# Reshaping an antibody Fv against a helix-turn-helix protein

The starting design was an antibody Fv set against a DNA-binding helix-turn-helix protein from Lentilactobacillus hilgardii. Every structure and binding outcome here came from computation rather than experiment.

Target: MIDTNYIKQLRIENHYSQIELSRILGFKTAEKYSRRENGIYNFKAQEIFLLAKFYGIPMEKFFTRKCANSEQIAAKSN

Starting design: VH: QVQLQQSGADLVRPGASVKLSCTASGFTVTVYYIHWVKQRPEQGLEWIGRIDPSSGSTKYAPKFQDKATLTADTSSNTAYLQLSSLTSEDTAVYYCGRIFNQPSWGQGTTLTVSS VL: DIVMTQSQKLMSTSVGDRVSITCKASQIVDKFVAWYQQKPGQSPKPLIYLASIRYTGVPDRFTGSGSGTDFTLTINNVQSDDLADYFCLQDLYSSYTFGAGTKLELK

In silico complex, binder last:
Amino acid sequence: MIDTNYIKQLRIENHYSQIELSRILGFKTAEKYSRRENGIYNFKAQEIFLLAKFYGIPMEKFFTRKCANSEQIAAKSN
Amino acid sequence: QVQLQQSGADLVRPGASVKLSCTASGFTVTVYYIHWVKQRPEQGLEWIGRIDPSSGSTKYAPKFQDKATLTADTSSNTAYLQLSSLTSEDTAVYYCGRIFNQPSWGQGTTLTVSS
Amino acid sequence: DIVMTQSQKLMSTSVGDRVSITCKASQIVDKFVAWYQQKPGQSPKPLIYLASIRYTGVPDRFTGSGSGTDFTLTINNVQSDDLADYFCLQDLYSSYTFGAGTKLELK
């Protein structure tokens, strides 16, 4: 599952507009990006790959694995 | 005010090892890949590899697989490049940074290997 | 490894000219090419990413083009501040690879 809240946070923290990111993803309109960031329409795998490249962030960080990963990490740490 | 501060110039003998450091300020190193690049005047720029400091996961260019070891210390917000079995071919400037968009490059560390 | 070939090592130009620096990939890299500028004693400065998108703060006279294997950095209205080394980088496949560079100098 794609972590759209994290994607929004990254954009705001890095001072990008939705228009700028829609250009990076090859969208003709900012509305296409806005729909995806707000969870109305799903990001495609290629779009997540481009975001990961754009930010220089490991691609896996754009996905929610919260409950399973947090429990696995906590169990290993204990 | 994202910065990467690299360790100072070093002069070493062939056969030794060296560990170069790259300390981030203005961002948490665990968020991004940290890349290392070698530059020689006649050879240009060469990508050495990358590390995800949060997991310790690394990837190396084949040429550097047996030469370089990338590590990180998240508590000090620092990434490291260790170079082993040094030869004159390792004389270069070494950069750390975020390579793709929004790059933040360190100032470079000059390594001289002299017999 | 993917070889990035910059066929011109040295280019001479005059202020106000238009120059084109080329870079050819040994395999298809789609649009995953970046361009860097480097002046003596400085770290490389990014100019272009994704073949054609300028990094923030890069003057409009720098334009990038190409897709697949053939890429071009064009500098319109060359200024004296543009005299530097220019490198392409493919950043689709690790190991990421740089071109050998093109030095731009005044006639």

With each chain numbered sequentially, VH Val31, Tyr32 and Tyr33 lay along the target's Gly56–Pro58 loop, while CDR-H2 met target Lys61. CDR-H3 reached target Tyr16, Lys53 and Phe54, and VL covered a hydrophobic patch formed by target Ile24, Phe49, Leu50 and Phe54. Each mutant was built on and compared with the template, the best design so far.

## The VH loops and CDR-L3

The first mutant was VH Asp52Asn + VL Asp91Glu. VH Asp52 had rested on target Pro58, near Glu60, and formed a salt bridge with Lys61; the VL Asp91 backbone had hydrogen-bonded to target Lys53. The predicted result was a loss of binding relative to the template. VL Glu91 kept its bond, while VH Asn52 traded the salt bridge for a hydrogen bond to target Glu60. That was probably a poor exchange, though neither change was tested alone.

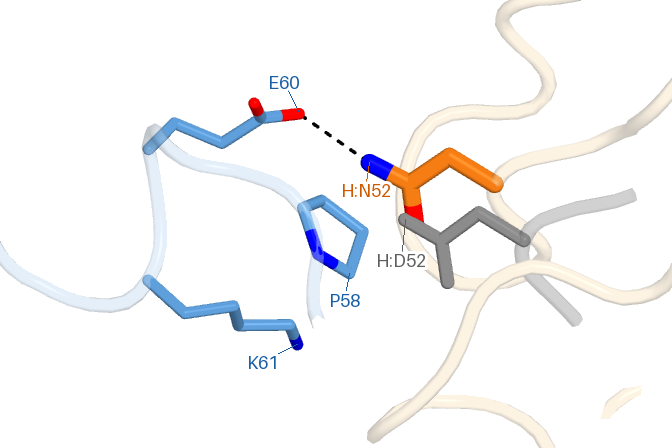
VH Asp52Asn, with the old side chain gray, the new one orange, and target Pro58, Glu60 and Lys61 blue. Throughout, dashed lines are the polar contacts of just the one model drawn; a bond that most other predictions lack is treated as absent in the text.

VH Gln102Glu altered a residue that had only grazed target Asn14 and Tyr16. This change greatly worsened predicted binding. No reliable pose emerged, so contacts could not explain it, although a negative charge may have been unwelcome here.

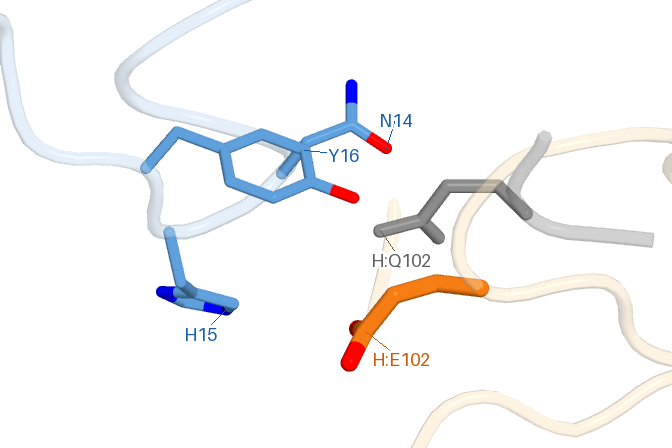
VH Gln102Glu beside target Asn14, His15 and Tyr16.

VH Thr30Leu replaced a residue whose backbone bonded to target Lys61. Between template and mutant, neither was the better predicted binder, and the template stayed. Leucine kept the bond, which presumably depended little on the side chain.

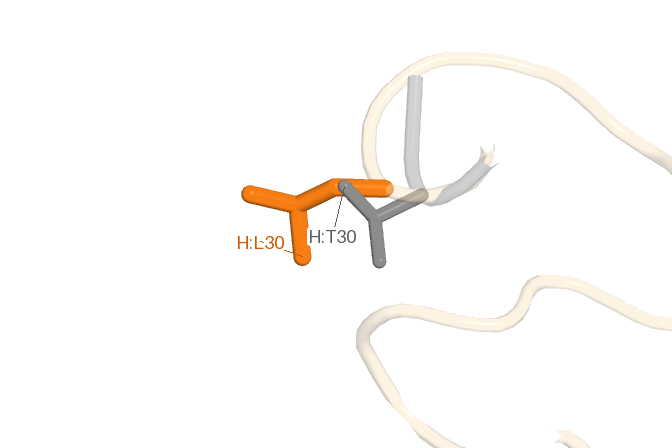
VH Thr30Leu, with no target residue near enough to be drawn.

VL Tyr96Trp removed a hydrogen-bond partner of target Lys53. The mutant was modelled as an equally effective binder and was not kept. Tryptophan found no stable contact, while VH Tyr32 gained a bond to target Asn14. The lost bond seemed dispensable or compensated for.

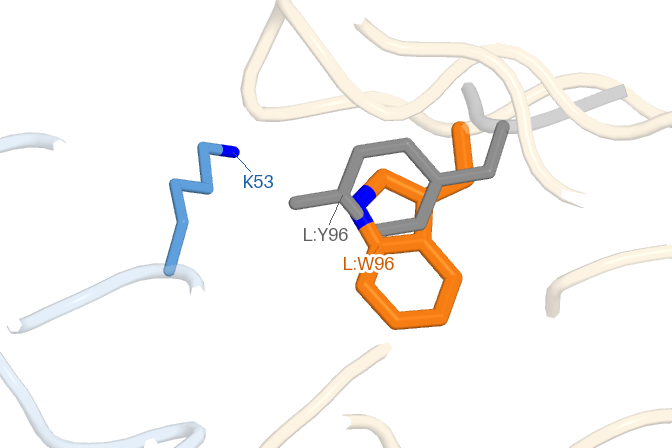
VL Tyr96Trp beside target Lys53.

VH Asp52Gln returned to the aspartate paired with target Lys61. It weakened predicted binding. Glutamine still touched target Pro58, but the salt bridge vanished, as did the bonds from VH Thr30 and Ser54 to that lysine. Both neutral replacements thus suggested that the charge anchored this corner, despite nearby target Glu60.

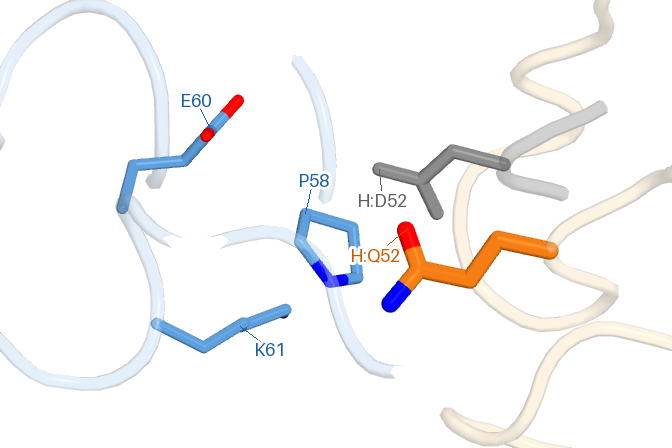
VH Asp52Gln with target Pro58, Glu60 and Lys61.

## CDR-H3 and the neighbouring VL loops

VH Asn101Ser + VH Gln102Lys changed adjacent residues. The asparagine had bonded to target Tyr16 and leaned on Phe54, while the glutamine had brushed target Asn14 and Tyr16. The result was a predicted gain in binding, and this mutant became the template. VH Ser101 hydrogen-bonded to the target Phe54 backbone through both its own backbone and its hydroxyl. VH Lys102 lay against target Asn14 and Tyr16 and bonded to the Asn14 backbone. Helix ends often expose carbonyls to such donors, a plausible reason for the gain, though the credit could not be divided.

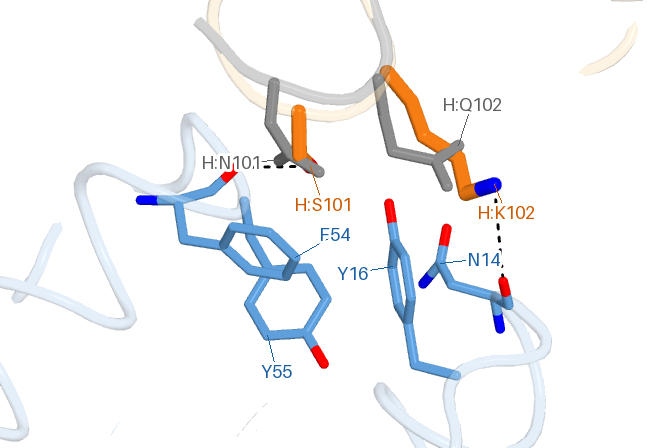
VH Asn101Ser + VH Gln102Lys with target Asn14, Tyr16, Phe54 and Tyr55.

VH Ser101Pro + VL Asp91Glu altered the serine bonded to target Phe54 and the aspartate whose backbone met target Lys53. Together they made computed binding far worse. VL Glu91 again kept its bond. Proline touched target Asn14, Tyr16, Phe54 and Tyr55, but with neither an amide hydrogen nor a hydroxyl it lost the serine's bonds. That probably hurt, although the glutamate may have contributed.

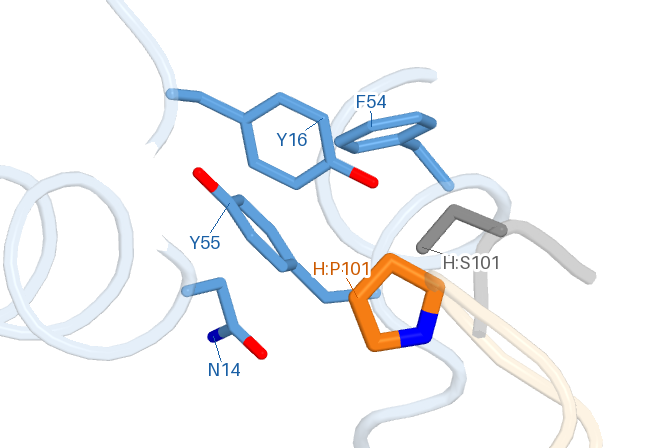
VH Ser101Pro among target Asn14, Tyr16, Phe54 and Tyr55.

VL Leu92Tyr enlarged a side chain resting on target Phe49. Of the two designs, the template was the better predicted binder. Tyrosine only skimmed target Phe49 and Lys53, and VH Phe100 lost contact with target Phe54, suggesting that the ring fitted poorly in this template.

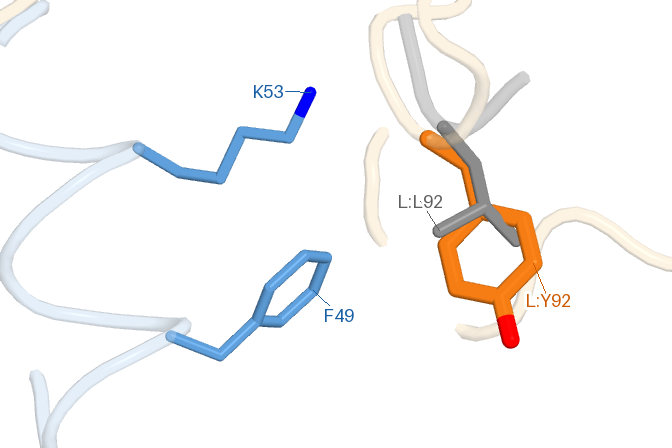
VL Leu92Tyr beside target Phe49 and Lys53.

VH Phe100Asp put a small acid in place of a ring lying against target Lys53, Phe54 and Gly56. The mutant was a far stronger predicted binder and became the template. Aspartate sat against target Tyr55 and Gly56, while VH Tyr32 gained packing with target Tyr55 and a bond to Asn14. The smaller residue may have let the loops settle better. Its charge might also have suited the vicinity of target Lys53, but no salt bridge appeared.

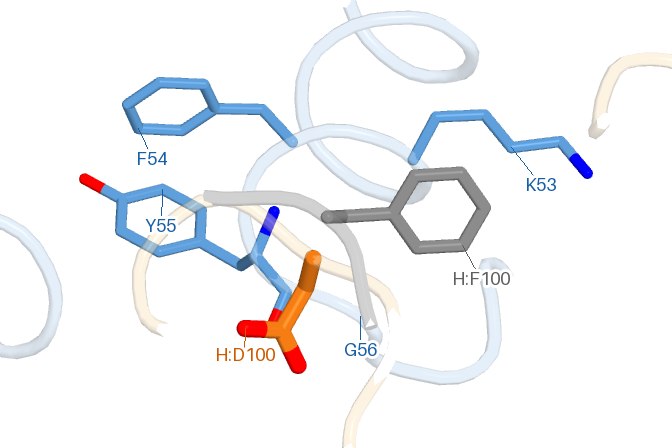
VH Phe100Asp with target Lys53, Phe54, Tyr55 and Gly56.

## The hydrophobic patch and its borders

VL Ile53Phe changed a residue that by then scarcely reached target Ile24. It left predicted binding as it was and was not carried forward. The ring did pack against target Ile24, but extra contact at this edge apparently added little.

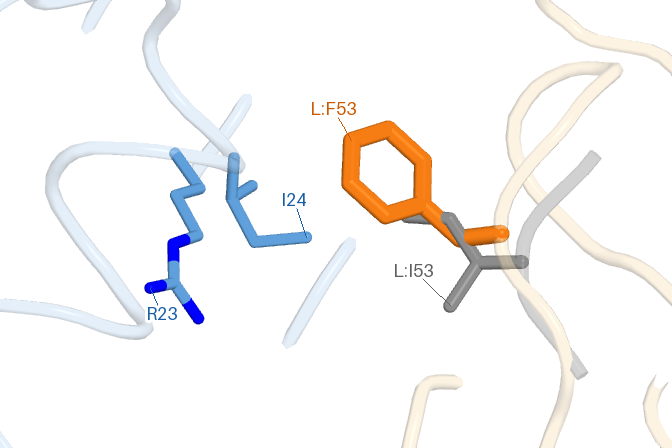
VL Ile53Phe near target Arg23 and Ile24.

VH Lys102His + VL Tyr49Trp replaced the lysine bonded to the target Asn14 backbone and a framework tyrosine touching target Phe54. The computed result was a loss of binding against the template. Histidine kept the packing but bonded to target Tyr16 instead. Tryptophan touched target Lys53 and Phe54, while VL Leu50 parted from target Ile24. Either the loss of lysine's charge and backbone bond or the added VL bulk could have been responsible.

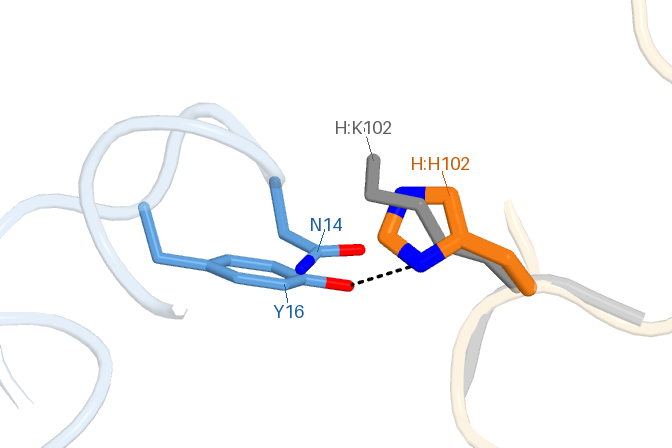
VH Lys102His beside target Asn14 and Tyr16.

In VH Thr30Val + VL Phe32Val, the threonine had made a backbone bond to target Lys61, and the phenylalanine had spanned target Phe49, Leu50 and Lys53. The pair sharply worsened predicted binding. VH Val30 kept its bond, but VL Val32 retained only a glancing contact with target Leu50, and VH Tyr32 let go of target Asn14 and Tyr55. Since VH position 30 had tolerated leucine, the missing ring was the likelier cause.

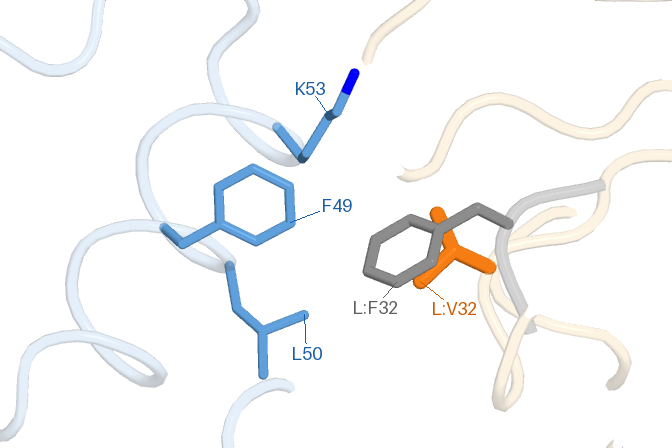
VL Phe32Val facing target Phe49, Leu50 and Lys53.

VL Leu92Asp + VL Tyr96Gly changed two residues bonded to target Lys53, the leucine through its backbone while also covering target Phe49. The template was by far the better predicted binder. Aspartate hardly reached the lysine and glycine made no lasting contact. New interactions, including a salt bridge from VL Asp91 to target Lys53, apparently could not offset the lost contacts and a possibly looser loop.

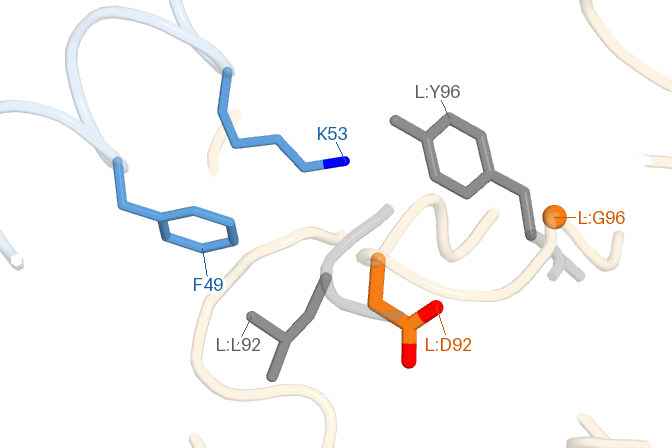
VL Leu92Asp + VL Tyr96Gly with target Phe49 and Lys53.

## Along the target from Phe49 to Pro58

VH Tyr32His + VH Ser101Leu replaced a tyrosine contacting target Asn14, Tyr55 and Ile57, and a serine now bonded to target Tyr16 as well as Phe54. The mutant was modelled as a far weaker binder. Histidine stayed on target Ile57 and bonded to the Tyr55 backbone instead of Asn14. Leucine touched target Tyr16, Ile24 and Phe54 and kept the backbone-to-backbone bond, but lost the hydroxyl's bonds. As with proline, hydrophobic contact seemed a poor substitute, though the histidine may have shared the blame.

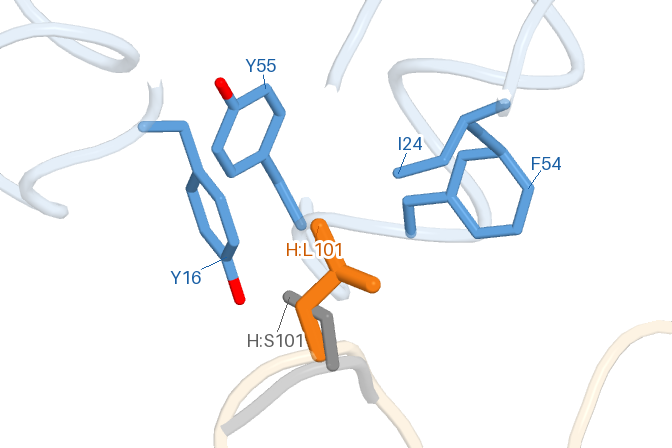
VH Ser101Leu among target Tyr16, Ile24, Phe54 and Tyr55.

VL Leu92Tyr recurred on the current template, where leucine touched target Phe49 and made a backbone bond to Lys53. This time it left predicted binding about the same, and leucine was retained. Tyrosine preserved both contacts, suggesting that its fit depended on the surrounding interface, which now included VH Asp100.

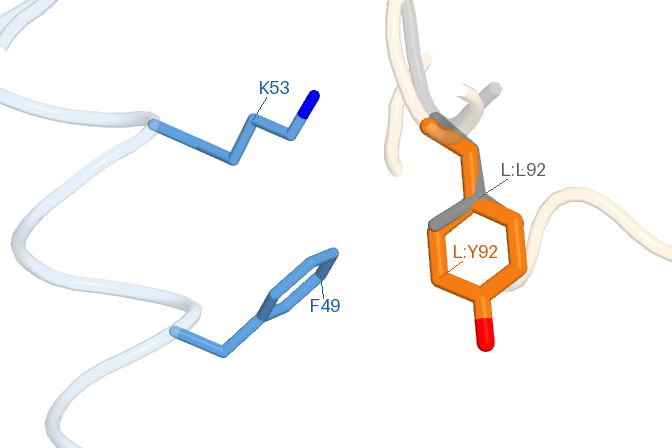
VL Leu92Tyr with target Phe49 and Lys53.

VH Tyr32Gly + VL Tyr49Val replaced two rings, the first contacting target Asn14, Tyr55 and Ile57, the second target Phe54. The result was a large predicted loss of binding. Glycine merely grazed the target's Gly56–Pro58 loop, valine held no contact, and the pose shifted, costing VH Val31, Asp100 and Lys102 contacts too. One or both rings probably helped seat the Fv.

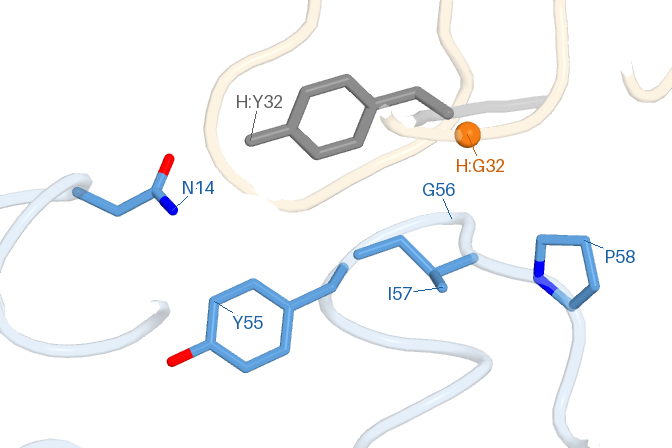
VH Tyr32Gly with target Asn14, Tyr55, Gly56, Ile57 and Pro58.

## The whole interface

The best design carried VH Phe100Asp + VH Asn101Ser + VH Gln102Lys, with VL unchanged. It had a confidently modelled interface and was predicted to bind far better than the starting design.

Final design: VH: QVQLQQSGADLVRPGASVKLSCTASGFTVTVYYIHWVKQRPEQGLEWIGRIDPSSGSTKYAPKFQDKATLTADTSSNTAYLQLSSLTSEDTAVYYCGRIDSKPSWGQGTTLTVSS VL: DIVMTQSQKLMSTSVGDRVSITCKASQIVDKFVAWYQQKPGQSPKPLIYLASIRYTGVPDRFTGSGSGTDFTLTINNVQSDDLADYFCLQDLYSSYTFGAGTKLELK

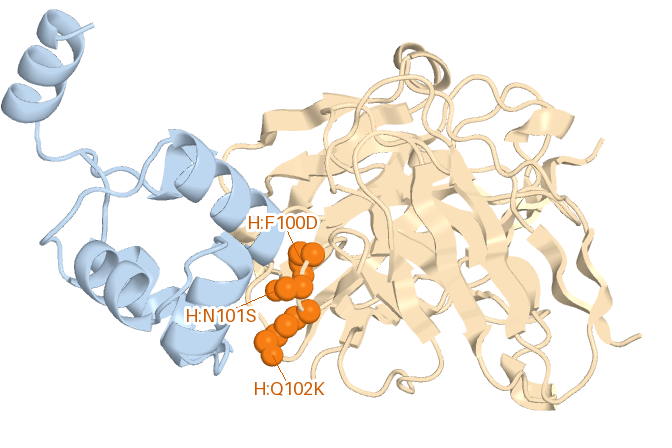
The final complex, with the target pale blue, the binder pale orange and the changed side chains as orange spheres.

Against this target, the predictions favored a polar CDR-H3: a small acid at VH 100, with serine at VH 101 and lysine at VH 102 bonding to the target backbone at Phe54 and Asn14. They also favored aspartate at VH 52 for target Lys61 and, on the evidence of paired changes, aromatic rings at VH 32 for target Tyr55 and Ile57 and at VL 32 for target Phe49 and Leu50. Tyrosine at VL 49 and leucine at VL 92 were never bettered, while larger residues at VH 30, VL 53 and VL 96 brought no gain.

The predictions argued against neutralizing VH 52 or placing an acid at VH 102. They also disfavored combinations that cut interface rings down to small residues or traded the VH Ser101 hydroxyl for hydrophobic contact.